The target is a DUF4352 domain-containing protein from Streptomyces.

Target sequence: MKIVKAGYEDHATWGDNAYVVYWELTNTGDKQGNFYAGLDFLDKDGDVLGSTGITADKVGPGKTAKGEASPLDVEIDKGEMTDIKGVKVSEVERMDY

Starting minibinder sequence: SRMAVFLKHKSIILNNLANGNYSFDTFKAVMKDFKASFEKEIEKMVAIVGSPKVEALLYDELFEKMTQLKNIFHEGDKASQ

Structure prediction before any mutation:
Amino acid sequence: MKIVKAGYEDHATWGDNAYVVYWELTNTGDKQGNFYAGLDFLDKDGDVLGSTGITADKVGPGKTAKGEASPLDVEIDKGEMTDIKGVKVSEVERMDY
Amino acid sequence: SRMAVFLKHKSIILNNLANGNYSFDTFKAVMKDFKASFEKEIEKMVAIVGSPKVEALLYDELFEKMTQLKNIFHEGDKASQ
Repeated sequence: MKIVKAGYEDHATWGDNAYVVYWELTNTGDKQGNFYAGLDFLDKDGDVLGSTGITADKVGPGKTAKGEASPLDVEIDKGEMTDIKGVKVSEVERMDY
Repeated sequence: SRMAVFLKHKSIILNNLANGNYSFDTFKAVMKDFKASFEKEIEKMVAIVGSPKVEALLYDELFEKMTQLKNIFHEGDKASQ
């Protein structure tokens, strides 16, 4: 899973001045899969402020899913939304349905 | 139950989308209530079982359910644009 870009922007879904993450997820396996990934939001010192999840369903072998995510206020456990300065992928999991 | 809390809030989000109510502020309020209500159900189960392993699994479930509700809102909002 790859973070293409992230930062504050006005977003049609997530509101004005939201921290928006543009992600890509490639199924490197040999059959269709459903995927779940975690995103950790970091302050200026690299400490985790909160986390959110993304899903990518029915991703064919060798195919890349794309999307965007933004954390909700309730997903930020430490500090404030405006403290977010970065994001990292915490976990990627294939789910069998 | 945790499932009842999830299905209630999913229904609220779907009804808001069906009625043309795509307000992010409304969605944030629904998600705040969902998290609080779901956490109450987790506390009830932890009080019965008393296992840190079970507690961790229940919080993982909360995280996954929040992701599902966010996806429903996002997809519904995109379809209205």

Every structure and binding outcome here is a computed prediction, not a measurement.

## Trial 1: position 81

Q: Gln81, in the loop that ends the binder, only grazes the target's Ala12. What does Gln81→Asn do?

A: It is predicted to be harmful, so the starting design stays. The variant cannot be placed reliably on the target, a result that so faint a contact does not explain.

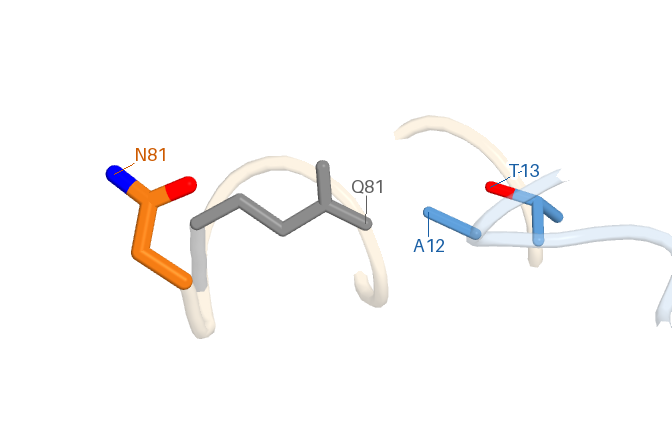
Gln81→Asn near target Ala12 and Thr13, with the old side chain gray, the new one orange and target residues blue. The close-ups each come from a single predicted structure, whose polar contacts are dashed; the discussion ignores those that don't recur across predictions.

## Trial 2: position 35

Q: Lys35, in the binder's second helix, rests against target Val74 and hydrogen-bonds to its backbone. How does Lys35→His fare?

A: The variant is predicted to bind more weakly than the start and is dropped. Its position on the target is uncertain, but histidine may be too short to reach that backbone.

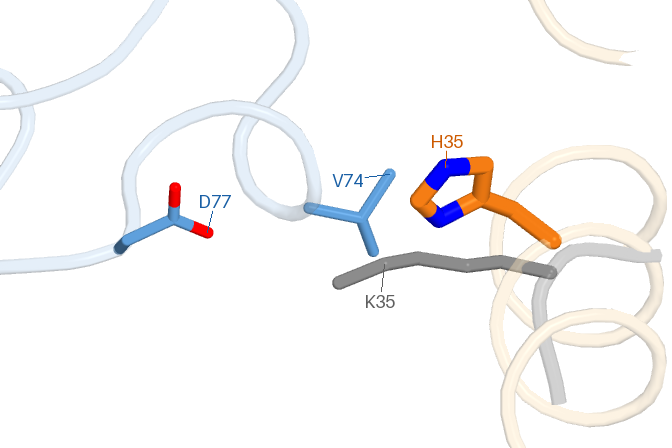
Lys35→His, overlaid on the earlier design's pose, with target Val74 and Asp77.

## Trial 3: positions 24, 28 and 67

Q: In the binder's second helix, Phe24 lies against target Trp14, Gly15 and Leu72, while Lys28 brushes Leu72 and Asp73. In its third, Thr67 meets target Tyr36, Gly53 and Ile54. What follows from Phe24→Leu/Lys28→Met/Thr67→Phe?

A: The set is predicted to be damaging, and the start is retained. No dependable binding arrangement emerges, and no single mutation can be blamed.

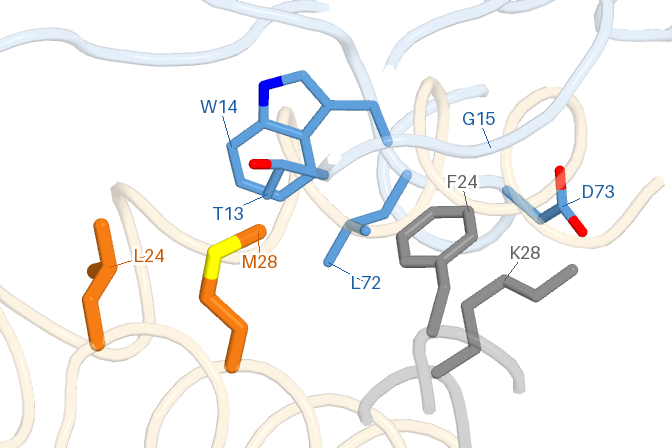
Phe24→Leu/Lys28→Met, overlaid on the earlier pose, with target Trp14, Gly15, Leu72 and Asp73.

## Trial 4: positions 24, 67 and 73

Q: Binder Phe24 and Phe73 both touch target Trp14, the latter from the third helix, while binder Thr67 sits against Tyr36, Gly53 and Ile54. What about Phe24→Asp/Thr67→Leu/Phe73→Tyr?

A: Weaker binding than the start is predicted, and the set is discarded. The new contacts are uncertain. A charged aspartate beside nonpolar target side chains could be costly, though either other mutation may contribute.

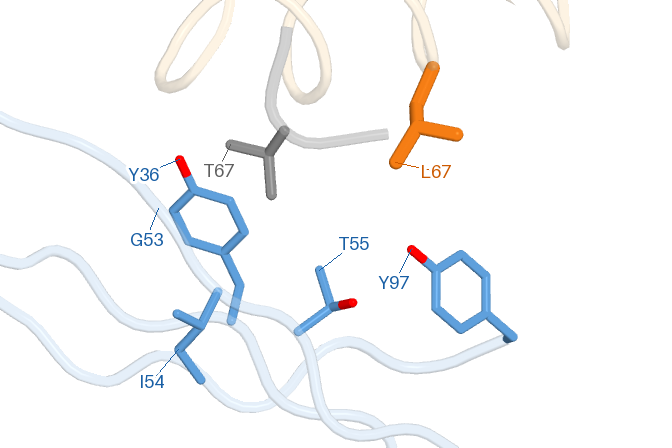
Thr67→Leu, overlaid on the earlier pose, with target Tyr36, Gly53, Ile54 and Thr55.

## Trial 5: positions 24, 27 and 70

Q: Binder Phe24 and Phe27, in the second helix, both contact target Leu72. Lys70, in the third, lies along target Trp14, Leu72 and Glu75, forms a salt bridge with Glu75, and hydrogen-bonds to Thr52 and the Ser70 backbone. How does Phe24→Trp/Phe27→Ile/Lys70→Gln compare with the start?

A: It is predicted to be harmful and is not kept. The binder has no reliable placement. Glutamine cannot form lysine's salt bridge, which is one possible cause among these changes.

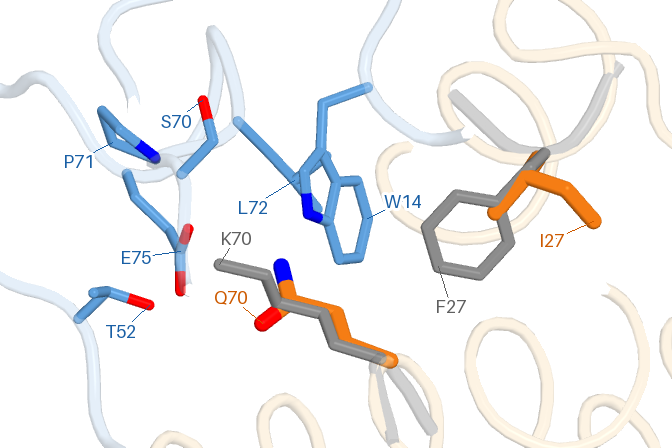
Phe27→Ile/Lys70→Gln, overlaid on the earlier pose, with target Trp14, Thr52, Leu72 and Glu75.

## Trial 6: positions 60 and 77

Q: In the binder's third helix, Asp60 makes no lasting contact with the target, and Asp77 touches and hydrogen-bonds to target Thr13. What is the effect of Asp60→Lys/Asp77→Val?

A: The variant is predicted to bind far more tightly and becomes the best design so far. Lys60 forms a salt bridge with target Glu93, although binder Glu64 now also lies near that like charge. Val77 stays against Thr13 without the hydrogen bond. Removing two negative charges and adding a positive one probably suits this acidic target, but the credit cannot be divided between the mutations.

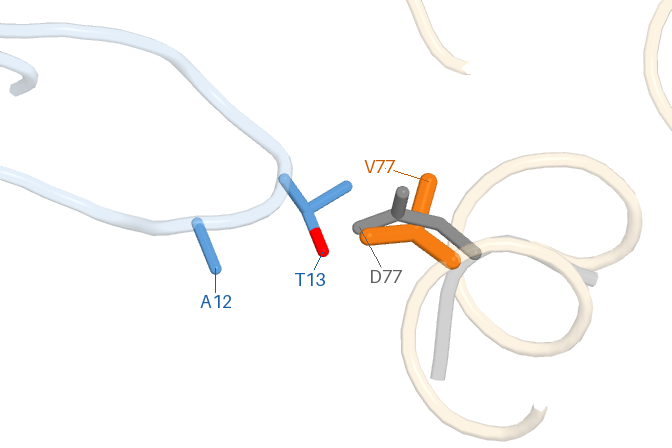
Binder Asp77→Val with target Ala12 and Thr13.

## Trial 7: positions 24, 70 and 74

Q: Binder Phe24 and Lys70 both contact target Trp14 and Leu72. His74, in the third helix, nestles against target Thr13, Trp14 and Glu68. What happens with Phe24→Trp/Lys70→Tyr/His74→Tyr?

A: Compared with the best design so far, this is predicted to be very damaging, and it is set aside. No trustworthy complex results. Three bulkier side chains may crowd Trp14, and the charge at position 70 is also lost.

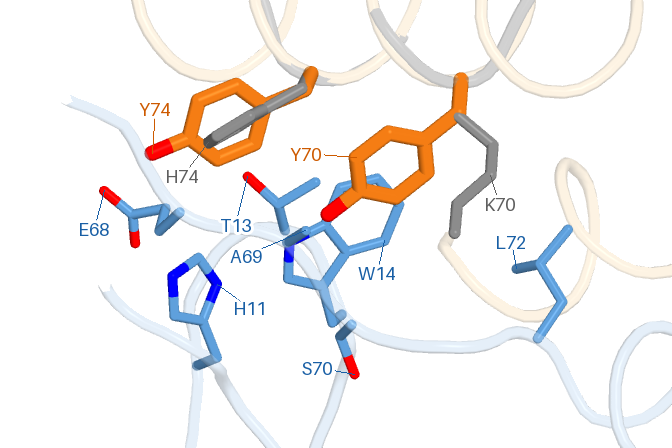
Lys70→Tyr/His74→Tyr, overlaid on the earlier pose, with target Thr13, Trp14, Glu68 and Leu72.

## Trial 8: position 63

Q: Phe63, in the binder's third helix, spreads over target Tyr36, Ser51, Thr52 and Gly53. What does Phe63→Ala do?

A: The mutation is predicted to be helpful and joins Lys60 and Val77 in the best design so far. Ala63 only skims Tyr36, so added contact does not explain the gain. Perhaps the large ring fits awkwardly against the target's strands.

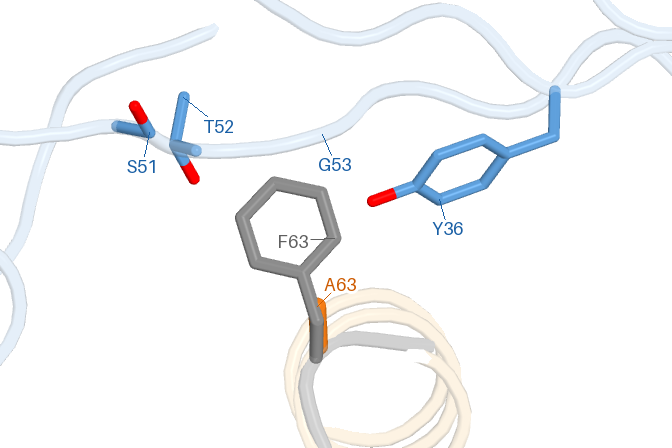
Phe63→Ala with target Tyr36, Ser51, Thr52 and Gly53.

## Trial 9: position 67

Q: One helical turn along, binder Thr67 contacts target Tyr36, Gly53 and Ile54. How does Thr67→Phe fare alone?

A: Much weaker binding is predicted, so threonine stays. Phe67 lies on Gly53, Ile54 and Thr55 but leaves Tyr36. Binder Ala63 and Glu64 gain contacts with Tyr36 and Thr55, respectively, while binder Asn71 loses its hydrogen bond to Thr55 and Phe24 parts from Gly15. The ring seems to shift how the binder sits.

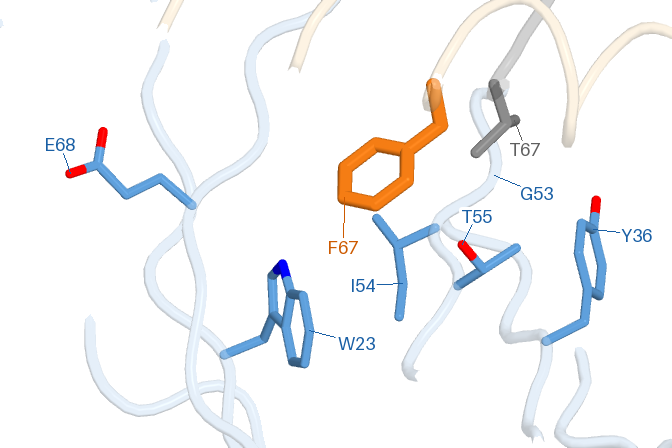
Thr67→Phe with target Tyr36, Gly53, Ile54 and Thr55.

## Trial 10: position 27

Q: Binder Phe27 leans on Leu72 in a target loop. What is expected of Phe27→Gln?

A: It is predicted to be very harmful, and phenylalanine is retained. Gln27 makes no consistent contact with the target. A polar amide is probably a poor substitute for a hydrophobic ring beside leucine.

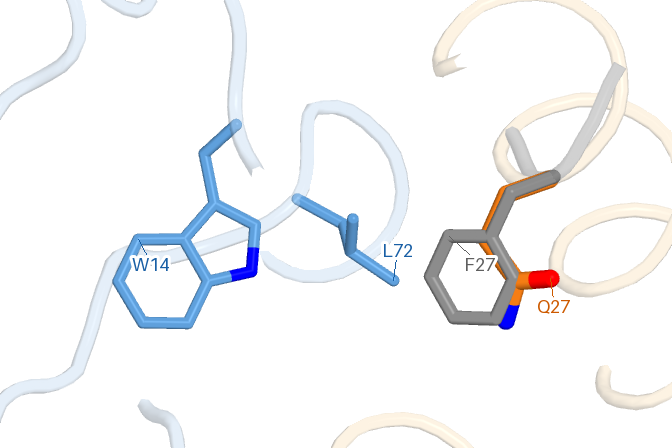
Phe27→Gln with target Trp14 and Leu72.

## Trial 11: position 63

Q: In the best design so far, Ala63 scarcely reaches target Tyr36. What comes of Ala63→Val?

A: The variant is predicted to bind far more weakly, so alanine stays. Val63 touches target Thr52, binder Thr67 gains a hydrogen bond to the Gly53 backbone, and binder Lys35 gains one to the Val74 backbone plus a salt bridge with target Asp77. These gains do not explain the result. Valine favors helices less than alanine does, but that is only a possible factor.

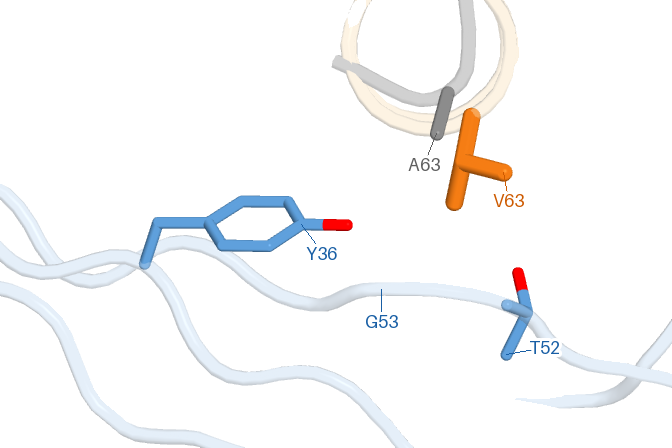
Ala63→Val with target Tyr36, Thr52 and Gly53.

## Trial 12: position 74

Q: Binder His74 touches target Thr13, Trp14 and Glu68. How does His74→Val compare with the best design so far?

A: This mutation is predicted to be highly damaging and is dropped. Val74 reaches only Trp14, while binder Phe24 loses contact with Gly15 and binder Val77 with Thr13. The shorter side chain apparently cannot span the surface that the histidine ring covers.

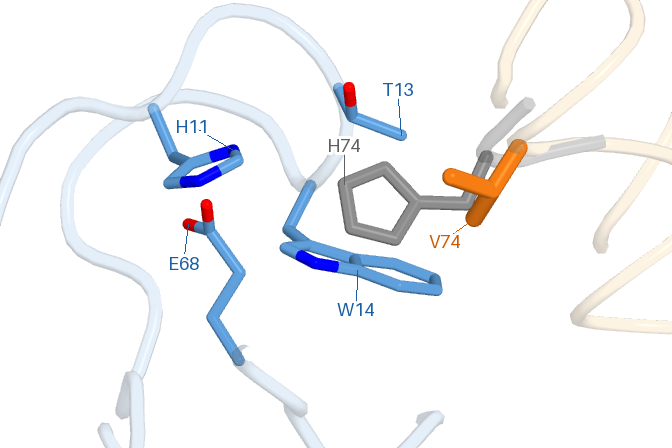
Binder His74→Val with target His11, Thr13, Trp14 and Glu68.

## Trial 13: position 70

Q: Binder Lys70 runs past target Trp14 and Leu72 and makes polar links to Thr52, Ser70 and Glu75. What does Lys70→Tyr do by itself?

A: Binding is predicted to be much weaker, and lysine is kept. The variant cannot be positioned with confidence. A rigid, neutral ring probably reproduces neither lysine's fit nor its polar links.

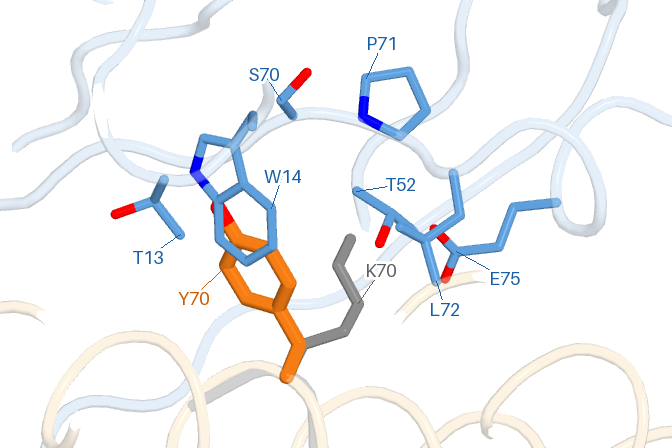
Lys70→Tyr, overlaid on the earlier pose, with target Trp14, Thr52, Ser70, Leu72 and Glu75.

## Trial 14: position 60

Q: In the best design so far, Lys60 forms salt bridges with target Glu91 and Glu93. What follows from Lys60→Asn?

A: The change is predicted to be harmful, so Lys60 remains. Asn60, shorter and uncharged, holds no steady contact with the target. This suggests that the positive charge is useful in its own right.

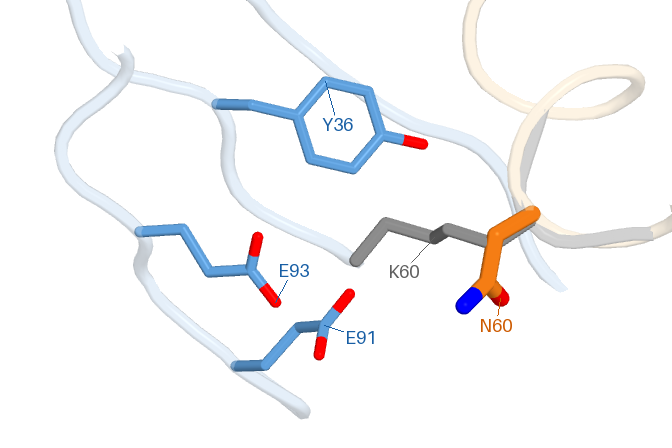
Lys60→Asn with target Tyr36, Glu91 and Glu93.

## Trial 15: position 70

Q: Binder Lys70 combines packing against target Trp14, Leu72 and Glu75 with hydrogen bonds and a salt bridge. Methionine is similarly long and flexible. How does Lys70→Met fare?

A: It is predicted to be severely damaging and is not carried forward. Met70 still touches Leu72 and Glu75, but the Trp14 contact and all the polar links disappear, and binder Phe24 leaves Gly15. Shape alone appears insufficient without the charged amino group.

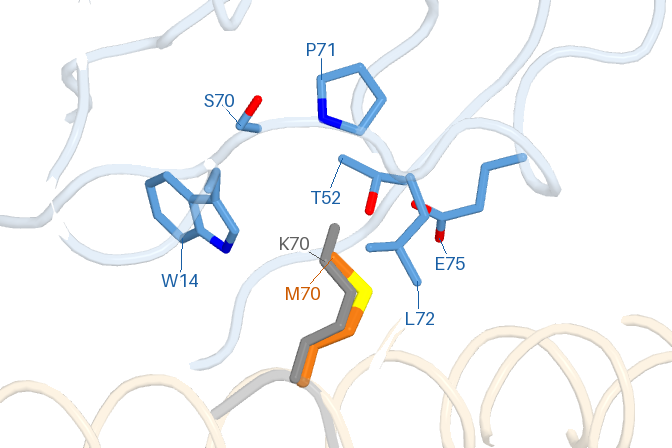
Lys70→Met with target Trp14, Thr52, Ser70, Leu72 and Glu75.

## Trial 16: positions 24, 63 and 64

Q: Binder Phe24 contacts target Trp14, Gly15 and Leu72. In the third helix, Ala63 grazes target Tyr36, and Glu64 rests on that ring near the like-charged target Glu93. What is the effect of Phe24→Leu/Ala63→Thr/Glu64→Arg?

A: The set is predicted to be advantageous and is kept. Arg64 stays on Tyr36 and forms salt bridges with Glu91 and Glu93, Thr63 meets Thr52, and Leu24 touches only Trp14. Binder Phe27 now also reaches Trp14, and binder Lys35 bonds to target Asp77 and the Val74 backbone. Turning repulsion into attraction at position 64 is a plausible reason, though none of these mutations is tested alone.

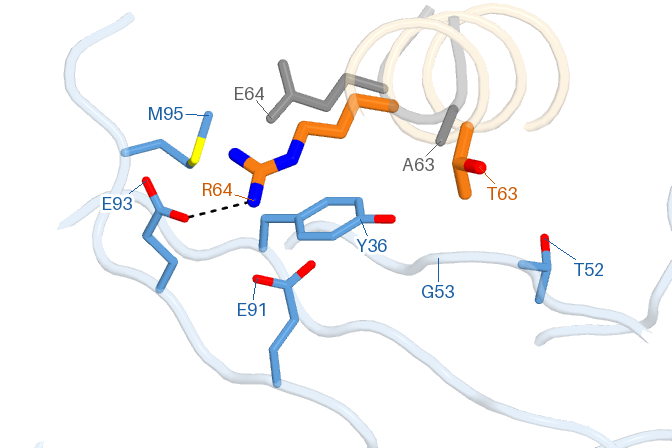
Ala63→Thr/Glu64→Arg with target Tyr36, Thr52, Glu91 and Glu93.

## The overall best design

The best design carries Phe24→Leu/Asp60→Lys/Phe63→Thr/Glu64→Arg/Asp77→Val. It is predicted to bind far more tightly than the start, through a confidently modelled interface.

Final sequence: SRMAVFLKHKSIILNNLANGNYSLDTFKAVMKDFKASFEKEIEKMVAIVGSPKVEALLYKELTRKMTQLKNIFHEGVKASQ

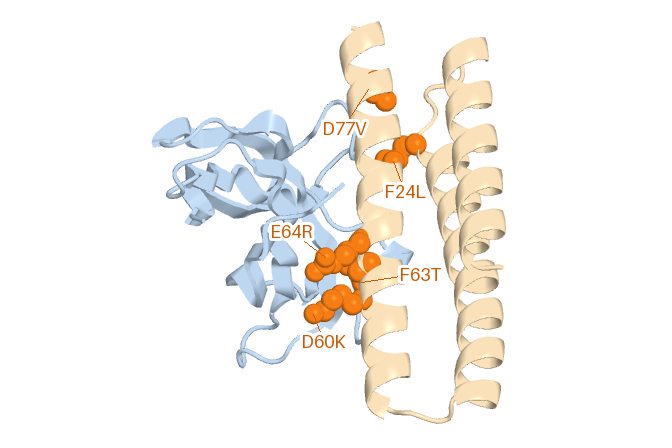
The whole final complex, with the target pale blue, the binder pale orange and side chains that differ from the start as orange spheres.

## What this target wants

The predictions favor positive side chains facing the target's acidic residues: binder Lys60 and Arg64 toward Glu91 and Glu93, Lys35 toward Asp77, and Lys70 toward Glu75. Lysine suits position 70 especially well, apparently because it combines packing, hydrogen bonding and charge.

Around the target loops bearing Thr13, Trp14 and Leu72, the predictions favor a hydrophobic ring at binder position 27 and histidine at 74. Binder Leu24, Met31, Phe73 and Val77 complete that surface, though their individual contributions are untested. Against the target's strands, the small threonine is preferred to phenylalanine at binder position 67. Position 63 follows no simple size rule, since alanine outranks both phenylalanine and valine, while threonine appears only alongside other mutations.

The predictions argue against acidic side chains near target Glu91 and Glu93. On the binder, they also disfavor removing the charge at 35, 60 or 70, adding a bulky ring at 67, placing a polar amide at 27, and shortening 74 to valine.